Designing a nanobody against a Sphingomonas cystatin domain

A lysine offers its positive charge from one strand of the target, a cystatin domain-containing protein from an unclassified Sphingomonas. Nearby lie loops bearing valine, glycine and leucine. Binding has not been measured: all structures and effects described here come from a prediction model.

Target sequence: MRLVLASVAATLMFATAAQAQDAPAPVVGGFSATEATPEVTKAAEFALGELKIPADQLDRVEDVEKQVVAGMNYRFTLVLKDGHKWKVQVWAKLDRSYELTHSEEVHAH

Starting nanobody: QVQLVESGGGLVQAGGSLRLSCAASGSISNVNYRGWYRQAPGKQRELVAAIDSDGSIYYADSVKGRFTLSRDNAKNTVYLQMNSLKPEDTAVYYCNVYADRNYWGQGTQVTVSS

In silico complex, binder last:
Amino acid sequence: MRLVLASVAATLMFATAAQAQDAPAPVVGGFSATEATPEVTKAAEFALGELKIPADQLDRVEDVEKQVVAGMNYRFTLVLKDGHKWKVQVWAKLDRSYELTHSEEVHAH
Amino acid sequence: QVQLVESGGGLVQAGGSLRLSCAASGSISNVNYRGWYRQAPGKQRELVAAIDSDGSIYYADSVKGRFTLSRDNAKNTVYLQMNSLKPEDTAVYYCNVYADRNYWGQGTQVTVSS
């Protein structure tokens, strides 16, 4: 009942309104698979903070992908110790700050 | 201290070609990508081409099919071959390494005359 409904609606609307700053026009190419580099770890820590999830609740990141933009887009799944999952996208900007540009709780069970 | 040194810019007629080079003076850890940005007067700096650590190469739509990025790892150098140049390609071109820090070269002017 319904954390699913609230999460899905908020996430979808945020994703469709993604915009305080669009990434600059990207070079050609979509997202591609990548390793969990130190930069990915920092992006994951940033995303957890924005989601108000304590860092010690993270079990692992999965399905890590990157896209070259002005900076880098990363998207990945945060897998929490309690089994909850979040699909997120983080923009690592040219000034080395981060922005959470998409988040979506994924329900399994 | 790592420095990025560009060369190869200049004045060329439309339809012509130039080759830019960027040598890094030392090693950089945790490189996400390296490549080229450009900035025309009054415009934002835009990504032109990049090669990531996996060897995948990305191009802006405006240069795809005309520009070719390559690297020589032994010389720690990336190259941008620019063919079929247009006046719209006129800009300062900056070598870039995106890593823990964002490294920039000094810029090299490319001017394409009609």
């Amino acid at each position: 009942m319904r954390l699913v409904l609230a999460s899905v609606a908020a996430t979808l609307m945020f994703a469709t309104a993604a915009q305080a700053q669009d990434a600059p026009a990207p070079v050609v190419g979509g997202f591609s698979a990548t390793e969990a580099t130190p930069e990915v770890t920092k992006a994951a820590e940033f995303a957890l903070g924005e989601l108000k999830i304590p860092a010690d609740q993270l079990d692992r990141v999965e399905d890590v992908e990157k896209q070259v933009v002005a900076g880098m887009n990363y998207r990945f799944t945060l897998v929490l110790k309690d089994g909850h999952k979040w699909k997120v996208q983080v923009w690592a900007k040219l000034d080395r700050s981060y922005e959470l540009t998409h988040s979506e709780e994924v329900h399994a069970h | 201290q790592v420095q990025l040194v560009e060369s190869g810019g200049g004045l060329v007629q439309a339809g012509g070609s130039l080759r830019l080079s960027c040598a890094a003076s030392g090693s950089i850890s945790n490189v996400n990508y390296r490549g080229w940005y450009r900035q025309a007067p009054g415009k934002q700096r835009e990504l032109v081409a990049a090669i990531d650590s996996d060897g995948s190469i990305y191009y802006a739509d405006s240069v795809k099919g005309r520009f070719t990025l390559s690297r020589d790892n032994a010389k720690n150098t990336v190259y941008l071959q620019m063919n079929s140049l247009k006046p719209e390609d006129t800009a300062v071109y900056y070598c870039n390494v995106y890593a823990d820090r964002n490294y920039w070269g000094q810029g090299t002017q490319v001017t394409v005359s009609s």

Residues are numbered sequentially along each chain, not by an antibody scheme. Every substitution is made in the binder's current lead, initially the starting nanobody.

N32L replaces a CDR1 asparagine that hydrogen bonds to target Tyr74. Predicted affinity is about maintained, so the lead stays. The binder shifts and leucine rests against Glu39 on the target's helix, perhaps an even trade for the lost bond.

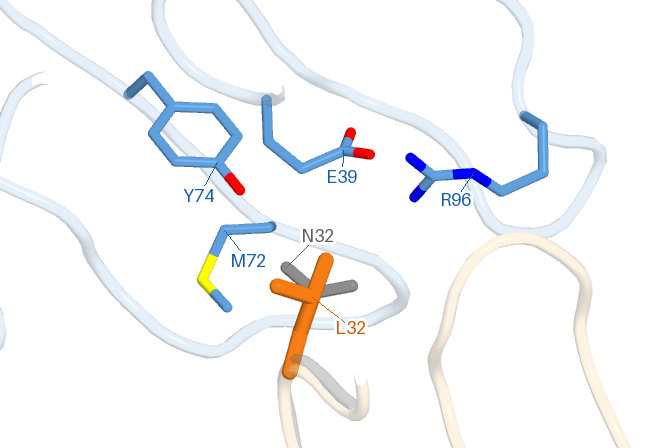
N32L near target Glu39 and Tyr74, with the old side chain gray, the new one orange and target residues blue. Here and below, any dashes link polar atoms that lie close in one sampled model; the description keeps to bonds found in a majority of the models.

Y98L alters a CDR3 tyrosine that lies against target Gly71, Ala92, Leu94 and Arg96, hydrogen bonding to Arg96 and the backbone of Ala92 and Lys93. The variant's predicted hold is far weaker, and the model cannot place it reliably. Leucine probably cannot cover the surface that a flat ring does.

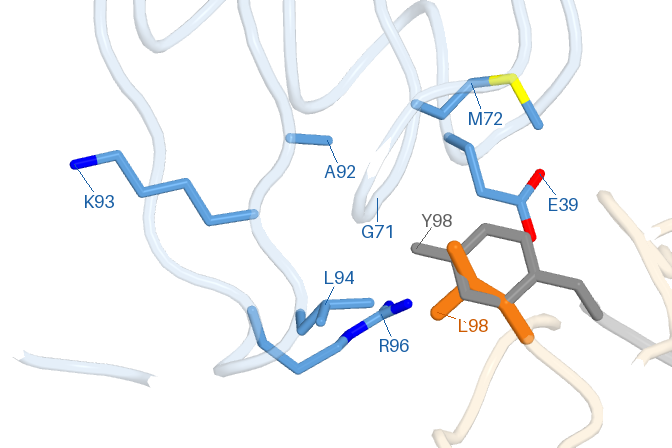
Y98L near target Gly71, Ala92, Leu94 and Arg96.

N32R again replaces the binder's link to target Tyr74. This variant is predicted to bind worse than the current lead. No dependable pose emerges, but a long, charged side chain may fit poorly here, even with target Glu39 nearby.

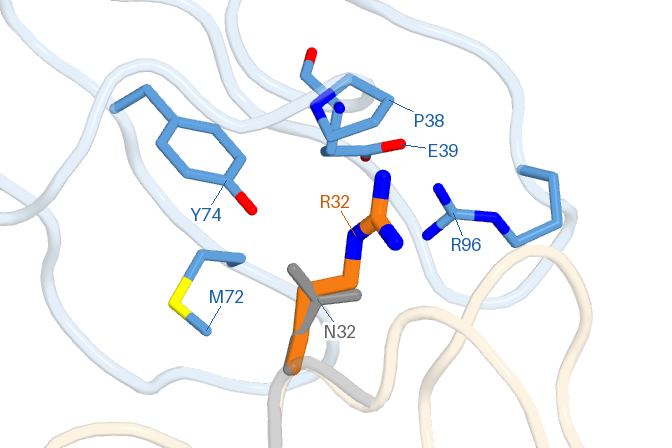
N32R laid onto the earlier pose, near target Glu39 and Tyr74.

N102P changes a CDR3 residue that hydrogen bonds to the backbone of target Leu94. The expected effect is a looser hold. The binding geometry becomes uncertain; proline cannot donate a hydrogen bond and may also distort the loop.

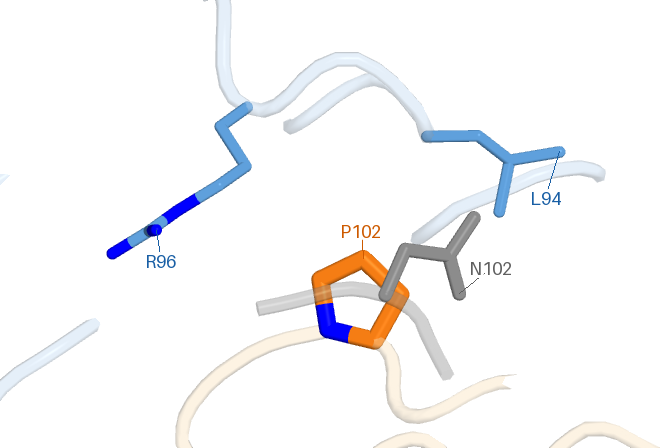
N102P near target Leu94 and Arg96.

Y33R/S53T changes CDR1 and CDR2 together. Tyr33 touches target Val68, Gly71 and Met72 and bonds to the backbone of Val69 and Gly71, while Ser53 grazes target Lys66. Versus the current lead, this is probably a much weaker binder, with no settled pose. Arginine may suit the largely nonpolar patch poorly, but the substitutions cannot be judged separately.

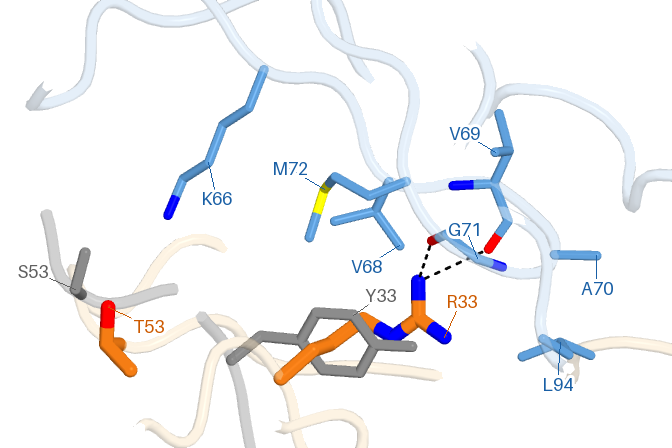
Y33R/S53T near target Lys66, Val68, Gly71 and Met72.

A50W enlarges a CDR2 alanine that only brushes target Val68. Predicted affinity worsens sharply. The model finds no convincing arrangement, suggesting that the space is too small for an indole ring.

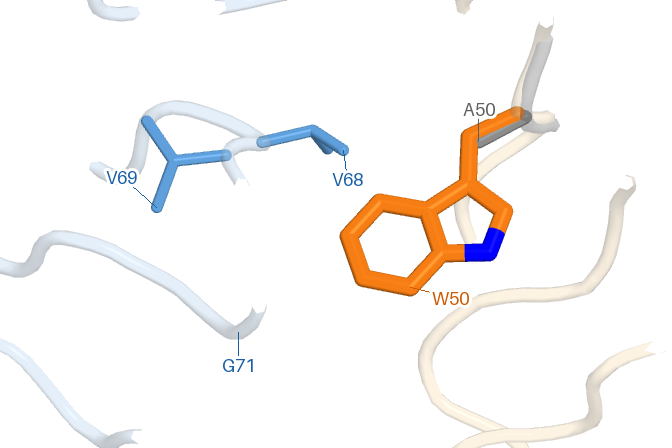
A50W laid onto the earlier pose, near target Val68 and Val69.

D52N neutralizes a CDR2 aspartate that forms a salt bridge with target Lys66. In this variant the modelled hold is weaker and the pose uncertain. Asparagine has nearly the same shape, so the missing charge is the likely cause.

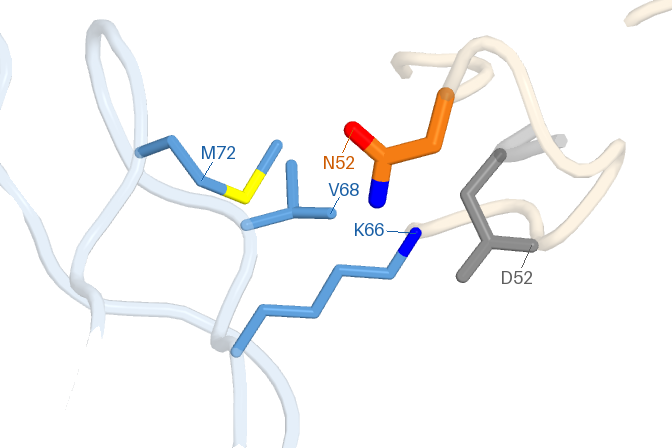
D52N near target Lys66 and Val68.

Y33N shrinks the tyrosine lying against target Val68, Gly71 and Met72. The variant is predicted to be a better binder and becomes the current lead. Asn33 still touches Val68 and Met72 and bonds to the Gly71 backbone. The smaller residue seems to let the binder resettle: its Asp52 now meets Val68, its Ser53 bonds to Lys66, and its Tyr59 reaches Val28.

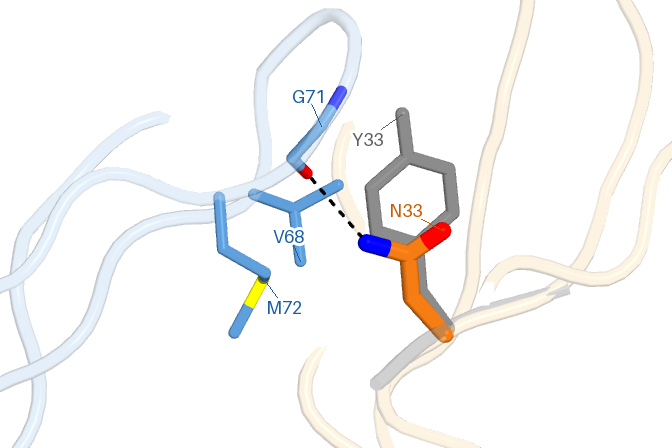
Y33N near target Val68, Gly71 and Met72.

N102I puts a branched hydrocarbon in place of the asparagine bonded to target Leu94. The computed hold loosens, and the Y33N lead stays. In a shifted pose, Ile102 meets target Leu58, Asp59 and Arg60, bonding backbone to backbone with Asp59. Binder Ser53 loses its bond to Lys66 and Tyr98 loses Arg96, which probably outweighs the new contacts.

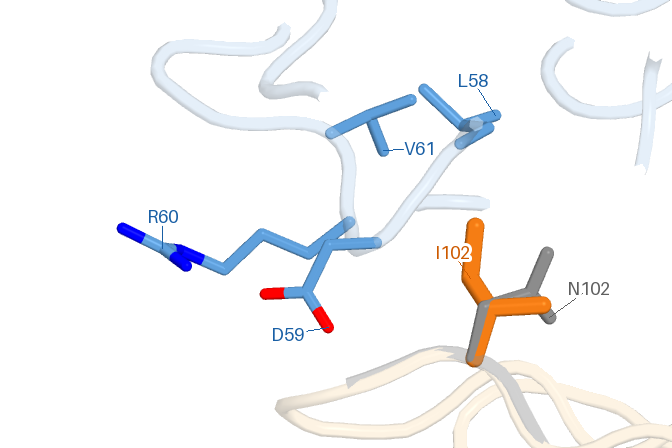
N102I near target Leu58, Asp59 and Arg60.

N32L is next made in the Y33N background, where Asn32 only skims target Glu39, Met72 and Tyr74. This variant is probably the stronger binder and is carried forward. The pose adjusts, leucine settles against Glu39, and binder Asp52 loses some contact with Lys66. Asn32 no longer has a hydrogen bond to give up, which may explain why the same substitution now helps.

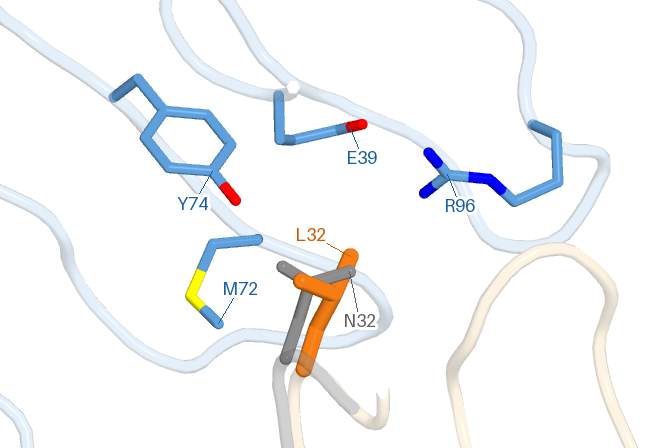
N32L near target Glu39, Met72 and Tyr74.

A50P replaces the alanine at the fringe of target Val68. Predicted affinity improves, and the substitution joins the lead. After a shift in pose, proline sits against Val68. Its compact ring plausibly fills a gap too tight for tryptophan.

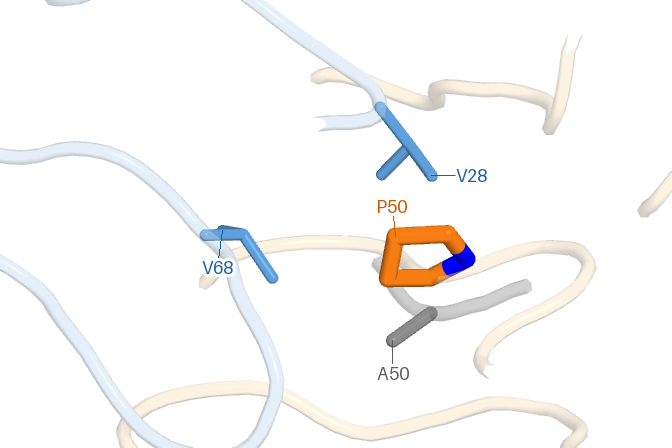
A50P near target Val28 and Val68.

L32H exchanges the leucine resting on target Glu39 for histidine. The variant's modelled hold is weaker. Histidine still touches Glu39, but as the pose moves, binder Asp52 leaves Val68 while Trp104 gains Leu94. These contacts do not clearly explain the decline.

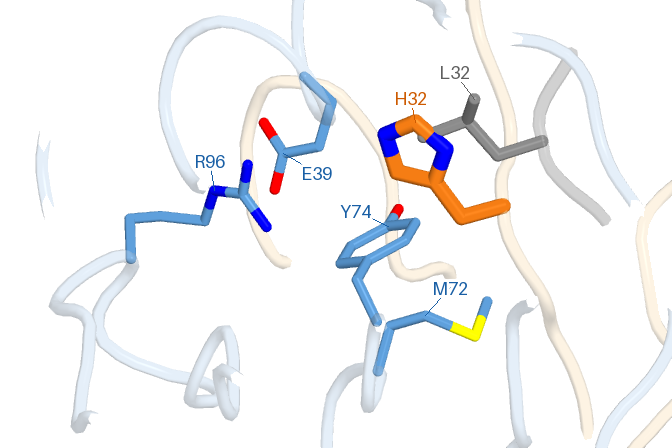
L32H near target Glu39 and Tyr74.

P50G removes the ring that touches target Val68. The variant is predicted to bind worse than the current lead. Glycine scarcely reaches Val68, and in the altered pose binder Tyr58 loses Val28. An unfilled gap and a more flexible backbone may both contribute.

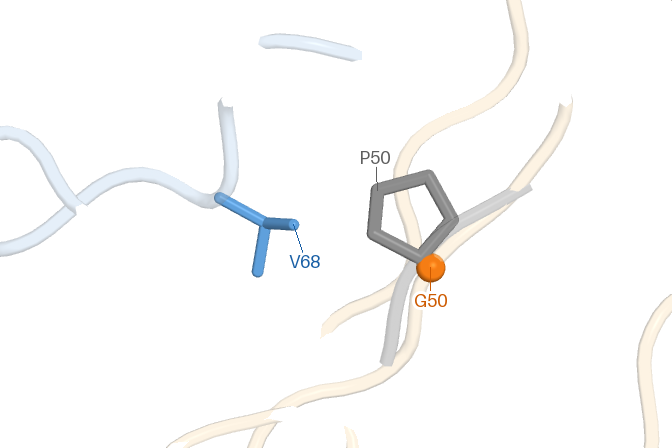
P50G near target Val68.

N33M replaces the asparagine that touches target Val68 and Met72 and bonds to the Gly71 backbone. The expected hold is much looser, with no reliable pose. Tyrosine and asparagine both bond to that backbone, which methionine's side chain cannot readily do. Arginine can donate such bonds, but may bring the wrong length and charge.

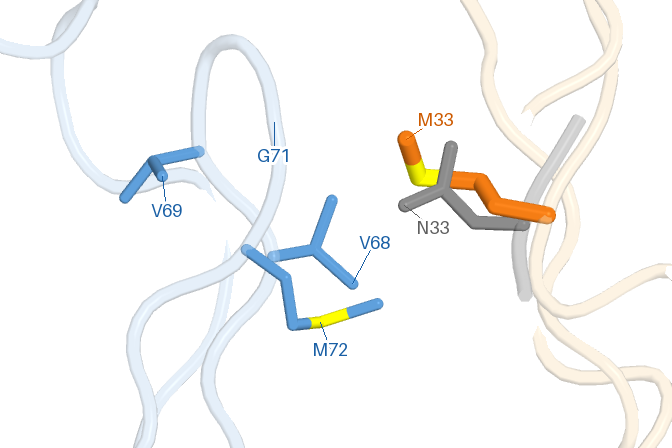
N33M near target Val68, Gly71 and Met72.

Y58K/N102S alters a CDR2 tyrosine lying on target Val28 and Val68, along with the asparagine that touches and bonds to target Leu94. Versus the current lead, this is probably a far weaker binder, and its placement is unresolved. A charge beside the valines could be costly, though this pair alone cannot show which substitution matters.

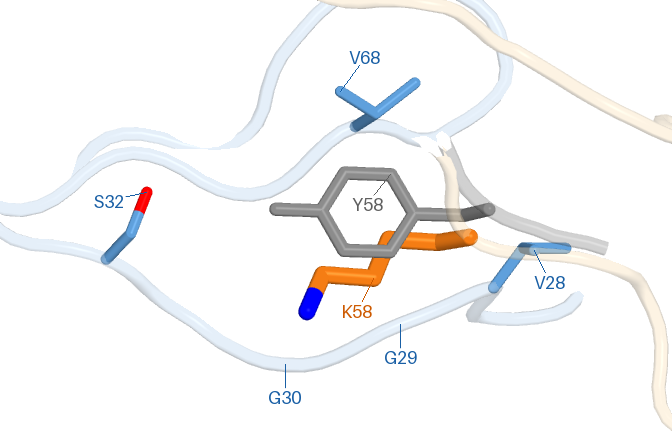
Y58K near target Val28, Gly29 and Val68.

R101S/N102S pairs the same replacement at the Leu94 contact with that of a CDR3 arginine lacking any steady partner on the target. Predicted affinity is about maintained, and the lead is unchanged. Ser102 keeps the bond to the Leu94 backbone, Ser101 grazes target Arg96, and binder Trp104 gains Leu94. Serine thus seems tolerable at 102, pointing to Y58K as the likelier problem in the previous design.

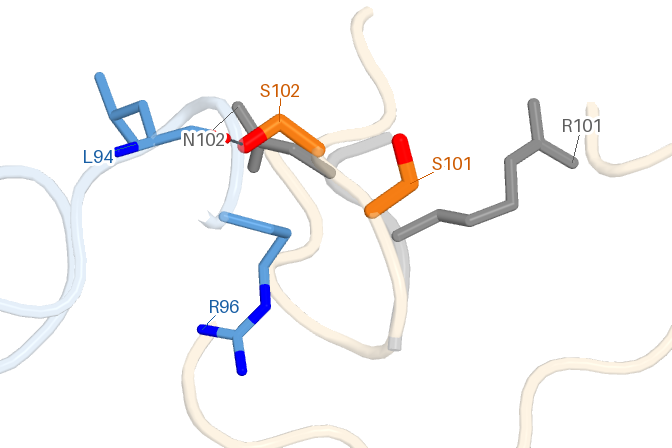
R101S/N102S near target Leu94 and Arg96.

S53D/Y98F changes the serine bonded to target Lys66 and the tyrosine bonded to target Ala92, Lys93 and Arg96. The variant's predicted hold is stronger, and it becomes the current lead. Asp53 forms a salt bridge with Lys66, while Phe98 covers Gly71, Ala92, Lys93, Leu94 and Arg96 without the hydrogen bonds. Binder Trp104 gains Leu94, and Asp52 leaves Val68. The ring appears to matter more than its hydroxyl, but neither substitution can take the credit alone.

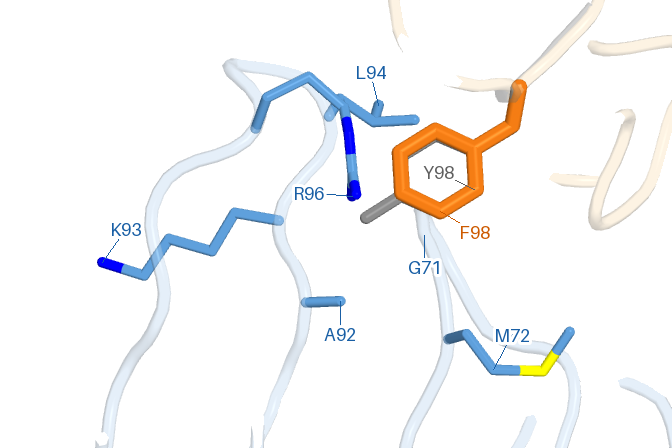
Y98F near target Gly71, Ala92, Lys93, Leu94 and Arg96.

Y58L replaces the ring spanning target Val28, Gly29 and Val68. The variant is predicted to bind about as well as the current lead and is not adopted. Leucine keeps only Val68. As the pose shifts, binder Leu47 trades Val28 for Ala70, Asp52 regains Val68, and Asn33 loses Val68 and Met72. Gains and losses seem to cancel, with an uncharged, hydrophobic residue sufficient at 58.

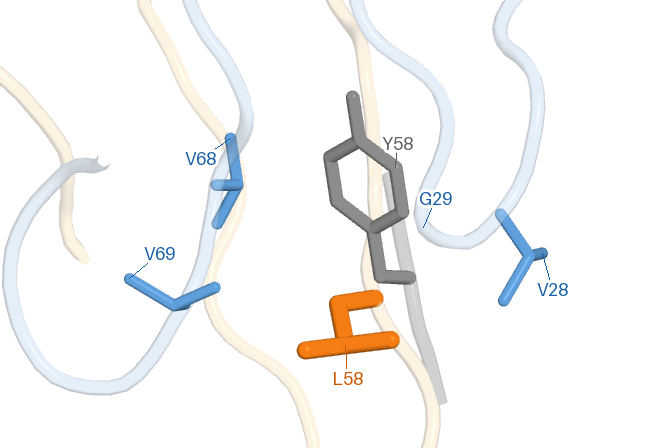
Y58L near target Val28, Gly29 and Val68.

The best design overall carries N32L/Y33N/A50P/S53D/Y98F. It is predicted to bind far better than the starting nanobody, and its modelled interface is well defined.

Final sequence: QVQLVESGGGLVQAGGSLRLSCAASGSISNVLNRGWYRQAPGKQRELVAPIDDDGSIYYADSVKGRFTLSRDNAKNTVYLQMNSLKPEDTAVYYCNVFADRNYWGQGTQVTVSS

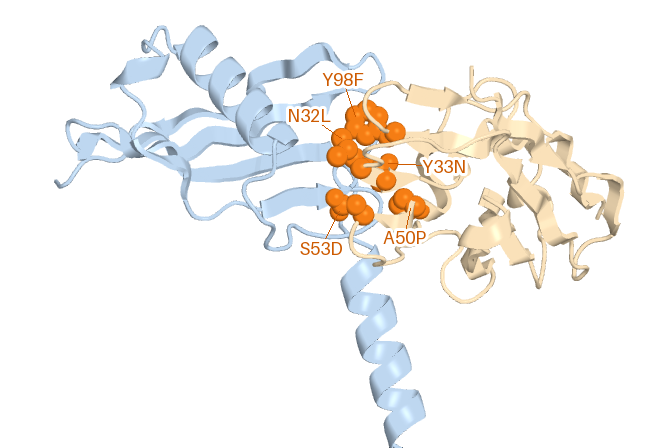
The final complex, with the target pale blue, the binder pale orange and side chains that differ from the start as orange spheres.

For this target, the predictions favor acidic residues around Lys66, supplied by binder Asp52, Asp53 and Asp54, and an aromatic ring at binder position 98, between target Gly71 and the stretch from Ala92 to Arg96. Around target Val28 and Val68, they favor a compact proline at binder position 50 and tyrosine or leucine at 58, with framework Leu47 alongside. Position 33 does best with asparagine, which bonds to the target's Gly71 backbone, and in that setting leucine at 32 suits target Glu39. Beside target Leu94, position 102 accepts a small polar residue, while framework Trp104 adds nonpolar contact.

The predictions argue against neutralizing binder Asp52, leucine at 98, tryptophan or glycine at 50, methionine at 33, arginine or histidine at 32, and proline or isoleucine at 102. Positive charge at 33 or 58 also looks unfavorable, although each appears only in a paired substitution.